Client: The target is a DUF3347 domain-containing protein from Mucilaginibacter.

Target sequence: MKLVKIILFLTIISAGTGMAKAQQRGLDYAITTVIRDYFEVKNALTAGNANLVKNKAGKMIWDLNNVPTKDMNSLQHTAWFSYLSRLQLPARSISEQSAIANQRKQFSALSNTLYNTLKDMKANSMVIYRQYSAASDSYWLNDGPAVRNPYYGIADKKMGREGVTKDILPAISVKK

Starting minibinder: SDDDEDAEELKMALLLAVYLGHFDIVSPLHARESEFRANGGDEDNKEKADEVYDAIESVREVGQKTVDAIKAL

Co-folded model of the target and the binder:
Amino acid sequence: MKLVKIILFLTIISAGTGMAKAQQRGLDYAITTVIRDYFEVKNALTAGNANLVKNKAGKMIWDLNNVPTKDMNSLQHTAWFSYLSRLQLPARSISEQSAIANQRKQFSALSNTLYNTLKDMKANSMVIYRQYSAASDSYWLNDGPAVRNPYYGIADKKMGREGVTKDILPAISVKK
Amino acid sequence: SDDDEDAEELKMALLLAVYLGHFDIVSPLHARESEFRANGGDEDNKEKADEVYDAIESVREVGQKTVDAIKAL
Repeated sequence: MKLVKIILFLTIISAGTGMAKAQQRGLDYAITTVIRDYFEVKNALTAGNANLVKNKAGKMIWDLNNVPTKDMNSLQHTAWFSYLSRLQLPARSISEQSAIANQRKQFSALSNTLYNTLKDMKANSMVIYRQYSAASDSYWLNDGPAVRNPYYGIADKKMGREGVTKDILPAISVKK
Repeated sequence: SDDDEDAEELKMALLLAVYLGHFDIVSPLHARESEFRANGGDEDNKEKADEVYDAIESVREVGQKTVDAIKAL
């Protein structure tokens, strides 16, 4: 698409100026933003809104690429880069799919990778519930104990509520 | 109105194109940064990693202006 090429060209020109104009974003803010993007993908899947799923997954990719890796300590660098492609690739696949069923196929891997990333980074500013559906053999994350299964969604009155909490990741206390 | 719905659909499609296009530029830069940081005990590699990160930040800033312009349509 010519518009995408124009955007890419303008982006390259700005990088070539060599100006370090980045406003320092807190690592905690950036990670929290990614977590919120993930929840918007999950909620769009629960609603069965495939177009919204695509756009929210694209936003998640955008924010994943904007996490300030310069602010990470050594252990966080190692964890982040060991998981990053396994976050990006499922999110990209979800954003490229038009059918909700195909979007759902990638979501459990995304969910589990994000859970492990947050756990190893010690980076979640809120409690994370990892929930599981035996019926779909699939995982998702939530910020509370309520069970709304994104693999069946609200259209399925029975299976839309099927699942259990398997793990709880306590919020990490961040500096004031 | 049908015109308002068409405009909103266009905005969403443009935003998605920006997000995915940005990923295509930045992904190989992240890979380069990761390689340098894996060898970051060498002070030269740490400096190179930071330079790659600064380039990624510059790409992000232009991309953000594009996103903001699309949202304002």

Consultant: All structures and binding changes here are computed predictions, not laboratory measurements.

Client: Say what the binder substitutions L16Q and H22W do to the interaction.

Consultant: They are predicted to loosen it greatly. Both sit in helix 1. L16 rests against the target's K54, whereas Q16 hydrogen-bonds to the backbone of target K54 and S95. W22, like H22, touches target W62. The new bonds may not repay the loss of leucine's hydrophobic surface, though the bulkier W22 could also be responsible.

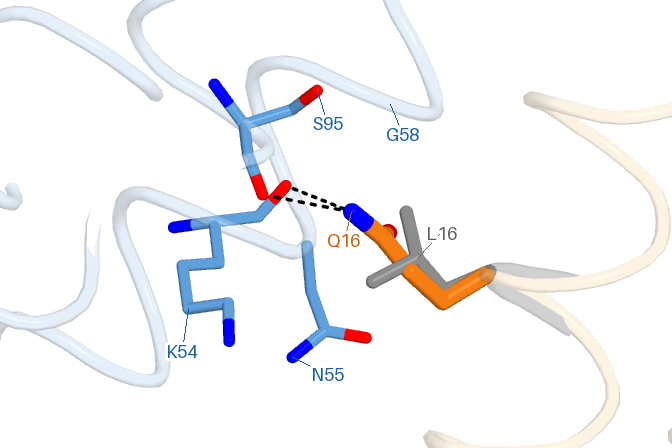
L16Q beside target K54, N55, G58 and S95, with the old side chain gray, the new one orange and target residues blue. The close-ups each come from a single predicted structure, whose polar contacts are dashed; only those that persist from model to model count as bonds in the text.

Client: Good or bad for binding: M12Q with D50N?

Consultant: Good, by prediction, and this candidate becomes the baseline. Q12 only grazes target N55, where M12 packed. In helix 2, N50 settles against target K70, which D50 hardly reached, and binder R37 gains contact with target F81. Closer packing there may help, but neither substitution can take the credit alone.

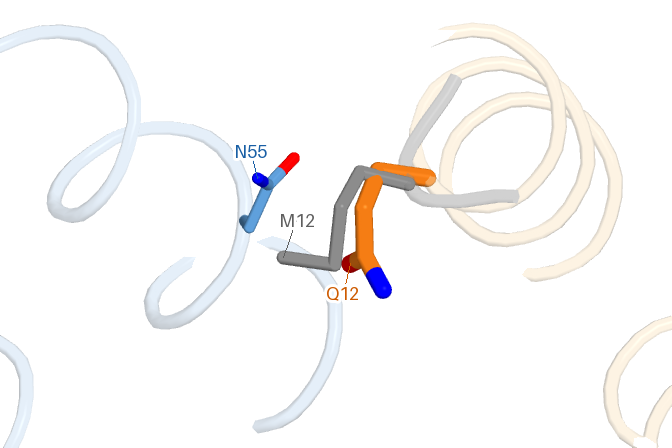
M12Q beside target N55.

Client: S34W with R37W: good idea or bad idea?

Consultant: Bad idea; expected binding drops sharply. In the baseline, both helix 1 residues touch target F81, and R37 also packs against and hydrogen-bonds to target H77. Two tryptophans may crowd this patch, but the candidate has no reliable pose to confirm that.

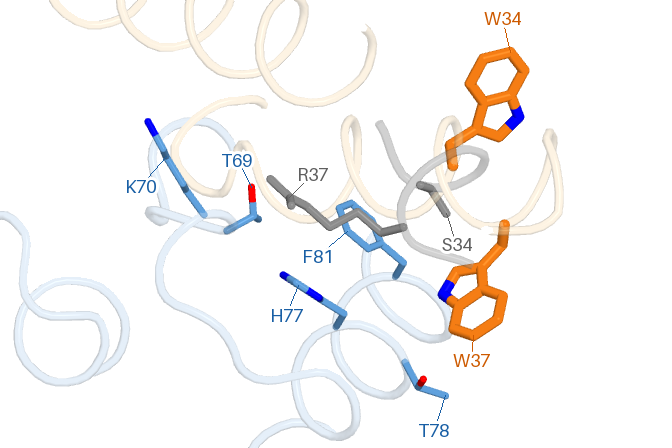
R37W and S34W, overlaid on the baseline pose, near target T69, K70, H77 and F81.

Client: What do Q12L and V67W do to the interaction?

Consultant: They loosen it greatly in the prediction. L12 restores packing on target N55, but W67, in helix 2, loses valine's hold on target W62. The binder shifts, and its R37 loses the hydrogen bond to target H77. Tryptophan may be too large for valine's place.

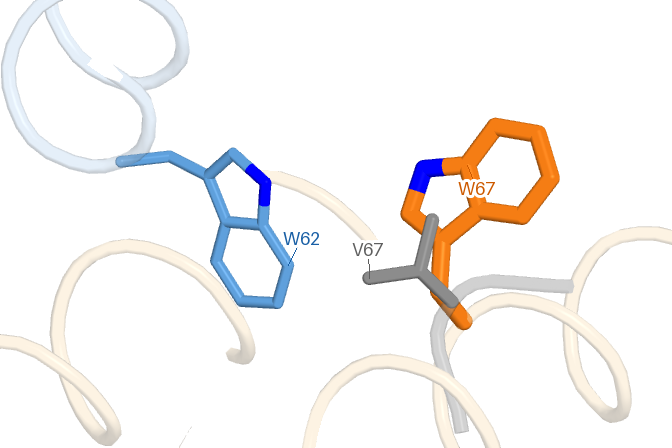
V67W beside target W62.

Client: Are R37W and N50K good or bad for binding?

Consultant: Very bad, as modelled, with no trustworthy pose. R37W again removes the arginine that meets target H77 and F81, while N50K puts a positive charge where asparagine touched target K70. Lost contacts and repulsion are both plausible causes.

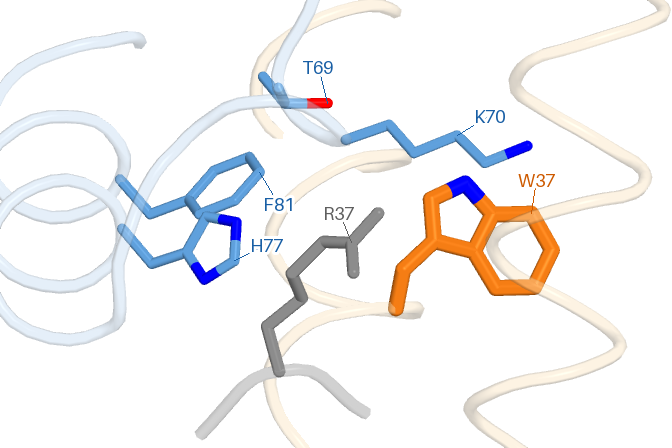
R37W, overlaid on the baseline pose, near target T69, K70, H77 and F81.

Client: Is L20M with R60Y a good idea?

Consultant: No, predicted affinity falls. M20 keeps leucine's contact with target R92 and adds I61. In helix 2, Y60 keeps arginine's packing on target W62 and N66 and adds a hydrogen bond to W62. These contacts don't explain the decline, though losing arginine's charge near target D63 might contribute.

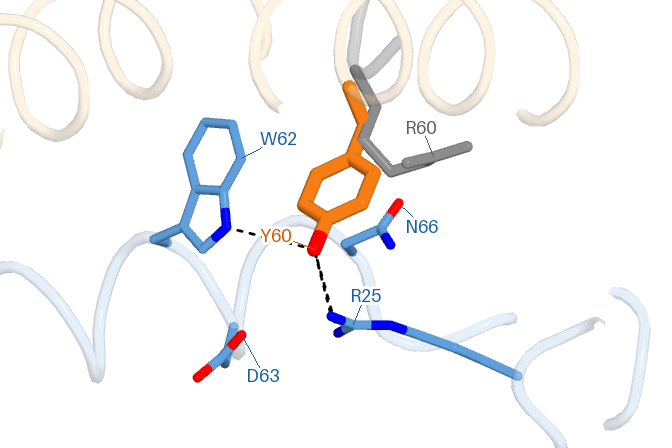
R60Y among target R25, W62, D63 and N66.

Client: Say what L16E and R37F do to the interaction.

Consultant: The modelled interaction becomes far looser. E16 replaces leucine's packing with a salt bridge to target K54. F37 still touches target H77, but loses the hydrogen bond and the F81 contact. The binder moves, and its N50 and D54 let go of target K70, so one salt bridge appears while another breaks.

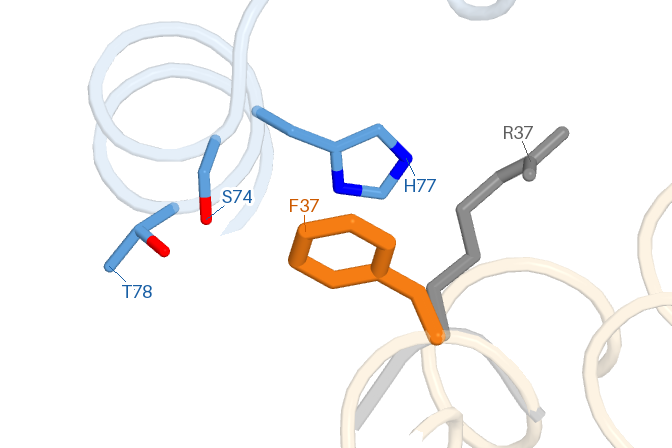
R37F near target S74, H77 and T78, with the baseline overlaid on the new pose.

Client: Good or bad: L16D with Y19A?

Consultant: Bad, with a large predicted loss. D16 makes no lasting contact where leucine met target K54. Y19 lies across target G58, K59 and W62, but alanine only brushes W62. The pose shifts, and binder E33 and R37 leave target F81. Shrinking both side chains probably removes too much packing surface.

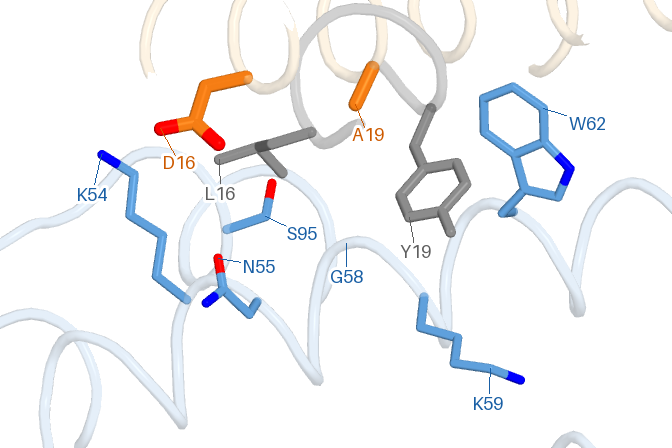
Y19A and L16D near target K54, N55, G58, K59, W62 and S95.

Client: Good idea or bad idea to combine Y19F and Q64P?

Consultant: Bad idea; computed binding falls steeply, and the binder cannot be placed with confidence. F19 drops the hydroxyl from the ring covering target G58, K59 and W62. P64 replaces a glutamine touching target W62 and could disrupt helix 2, since proline lacks a backbone NH.

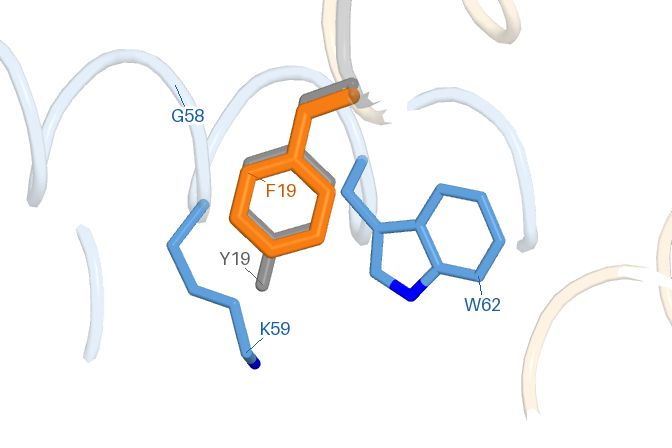
Y19F, overlaid on the baseline pose, beside target G58, K59 and W62.

Client: How do D24E and R37E affect the interaction?

Consultant: They are predicted to loosen it. E24, in helix 1, preserves aspartate's salt bridge with target R92. E37 reverses arginine's charge and keeps only the packing on target H77. The binder shifts, losing L20's contact with target R92 and the N50 and D54 contacts with target K70. Either substitution could drive that movement.

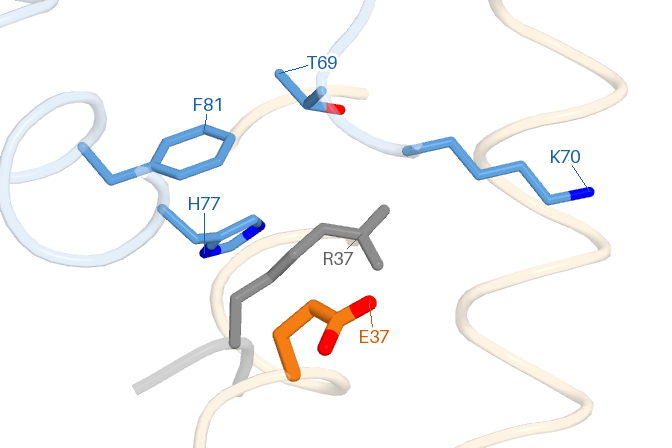
R37E near target T69, K70, H77 and F81.

Client: Good or bad for binding: S34Y with Q64F?

Consultant: Very bad, the prediction says. Large rings replace the serine against target F81 and the glutamine against target W62. Aromatic neighbours can stack well, but there may be no room here. Without a dependable pose, that remains an inference.

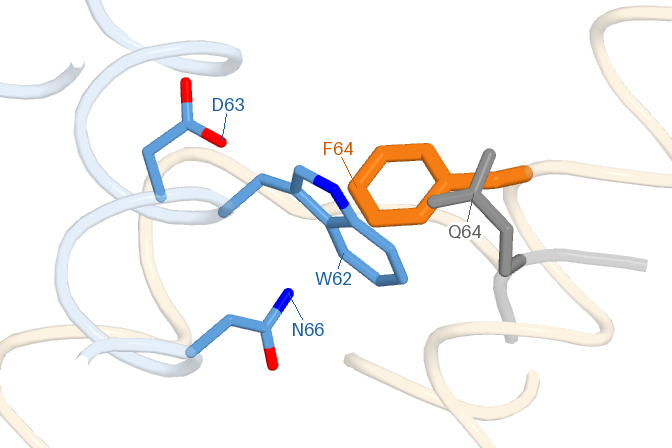
Q64F, overlaid on the baseline pose, near target W62, D63 and N66.

Client: Y19W with H30Q: good idea or bad?

Consultant: Bad; expected affinity drops. W19 covers the same target residues as tyrosine. In helix 1, Q30 keeps histidine's contact with target L84, but gives up packing and a backbone hydrogen bond at target N65 for a bond to Q88. Binder R37, N50 and Y53 also lose packing, suggesting a poorer fit beyond the substituted positions.

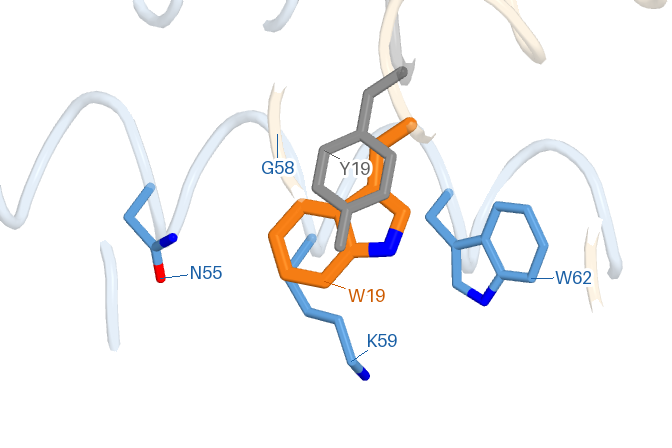
Y19W beside target N55, G58, K59 and W62.

Client: Say what F23V and R37I do to the interaction.

Consultant: They weaken it greatly, as modelled. In helix 1, F23 spans target I61, Q88 and R92, while V23 reaches only I61 and N65. I37 touches target H77 but cannot hydrogen-bond through its side chain. The pose shifts, and helix 2 loses contacts with target P68 and K70. Both replacements may be too short.

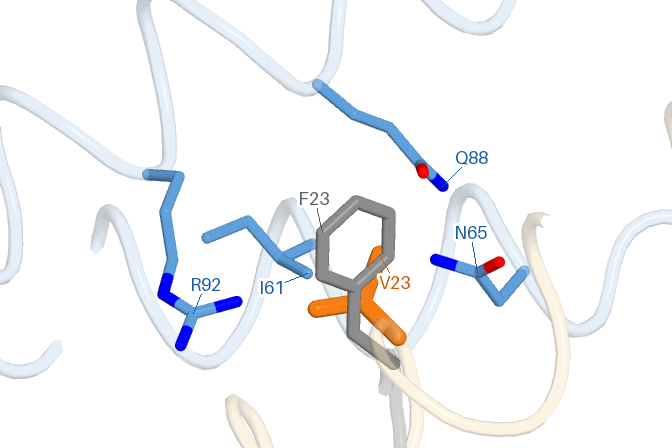
F23V among target I61, N65, Q88 and R92.

Client: Are Y19F and S34A good or bad?

Consultant: Bad, by a wide predicted margin, and no convincing pose emerges. Each removes just a hydroxyl, one beside target G58, K59 and W62, the other beside target F81. Neither original residue shows a hydrogen bond to the target, so the contacts leave this unexplained.

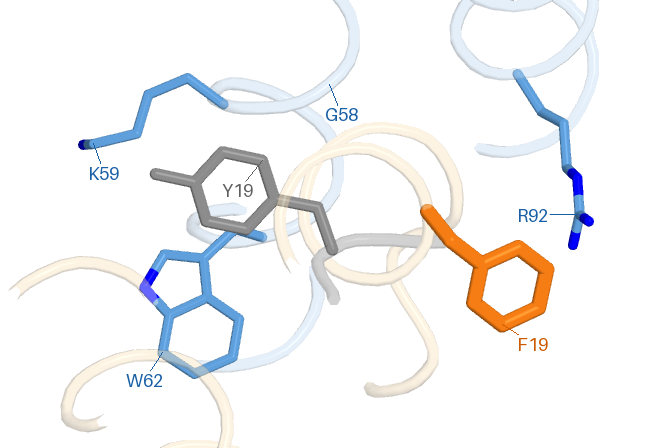
Y19F, overlaid on the baseline pose, near target G58, K59, W62 and R92.

Client: Is D24N with E33D a good idea?

Consultant: No, computed binding drops sharply. N24 reduces the salt bridge with target R92 to a hydrogen bond. D33, in helix 1, keeps glutamate's bond to target T69 but no longer reaches F81. Binder R37 also leaves that ring, and N50 leaves target K70. Charge and reach may both matter.

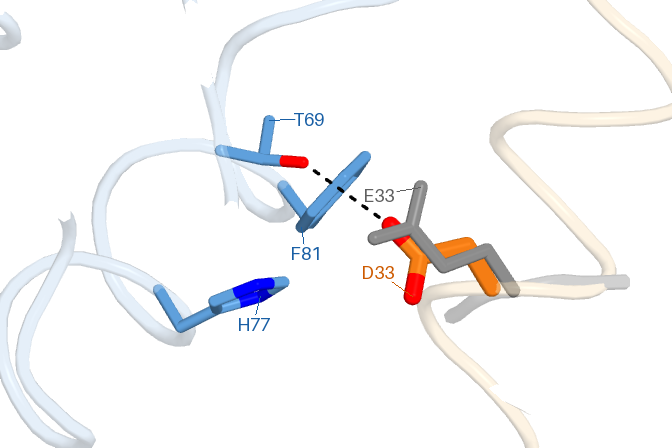
E33D near target T69, H77 and F81, with the baseline overlaid on the new pose.

Client: What do F23L and G63F do to the interaction?

Consultant: They are predicted to tighten it, making this the baseline. L23 holds target I61 and Q88 but releases R92. In helix 2, F63 packs against target W62, which glycine scarcely touched. Binder Q12 gains packing on target N55, H22 on N65, and R60 bonds to the W62 backbone, while L20, H30 and N50 each lose a contact. Covering the tryptophan with a ring plausibly helps, though the two substitutions aren't separated.

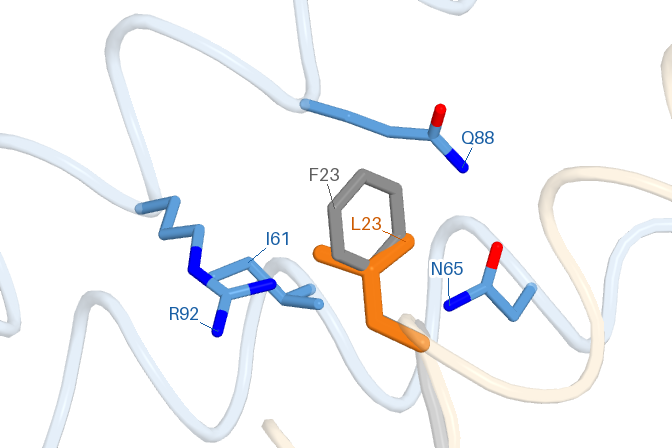
F23L among target I61, N65, Q88 and R92, with the previous baseline overlaid on the new pose.

Client: Which design is best overall?

Consultant: That last candidate, carrying M12Q, F23L, D50N and G63F. Its interface is confidently modelled, and its predicted binding is far better than the starting design's.

Final sequence: SDDDEDAEELKQALLLAVYLGHLDIVSPLHARESEFRANGGDEDNKEKANEVYDAIESVREVFQKTVDAIKAL

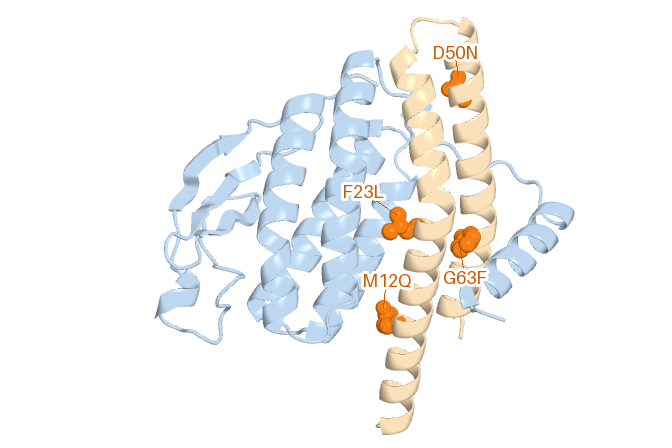
The final complex, with the target pale blue, the binder pale orange and side chains that differ from the start as orange spheres.

Client: What does this target want from a binder?

Consultant: The predictions favor surrounding target W62 with binder Y19, H22, R60, F63 and V67, with leucines at 16 and 23 against target K54 and I61. They favor polar partners nearby: acidic D24 for target R92, and H30 for target N65. Around target T69, H77 and F81, they favor the long, charged E33 and R37, with the small S34.

They disfavor candidates that replace R37 or Y19, make position 16 polar, put large rings at 34, 64 or 67, or put proline in helix 2. Because every substitution comes paired, these preferences are inferences, and a new hydrogen bond or salt bridge alone is no assurance of better predicted binding.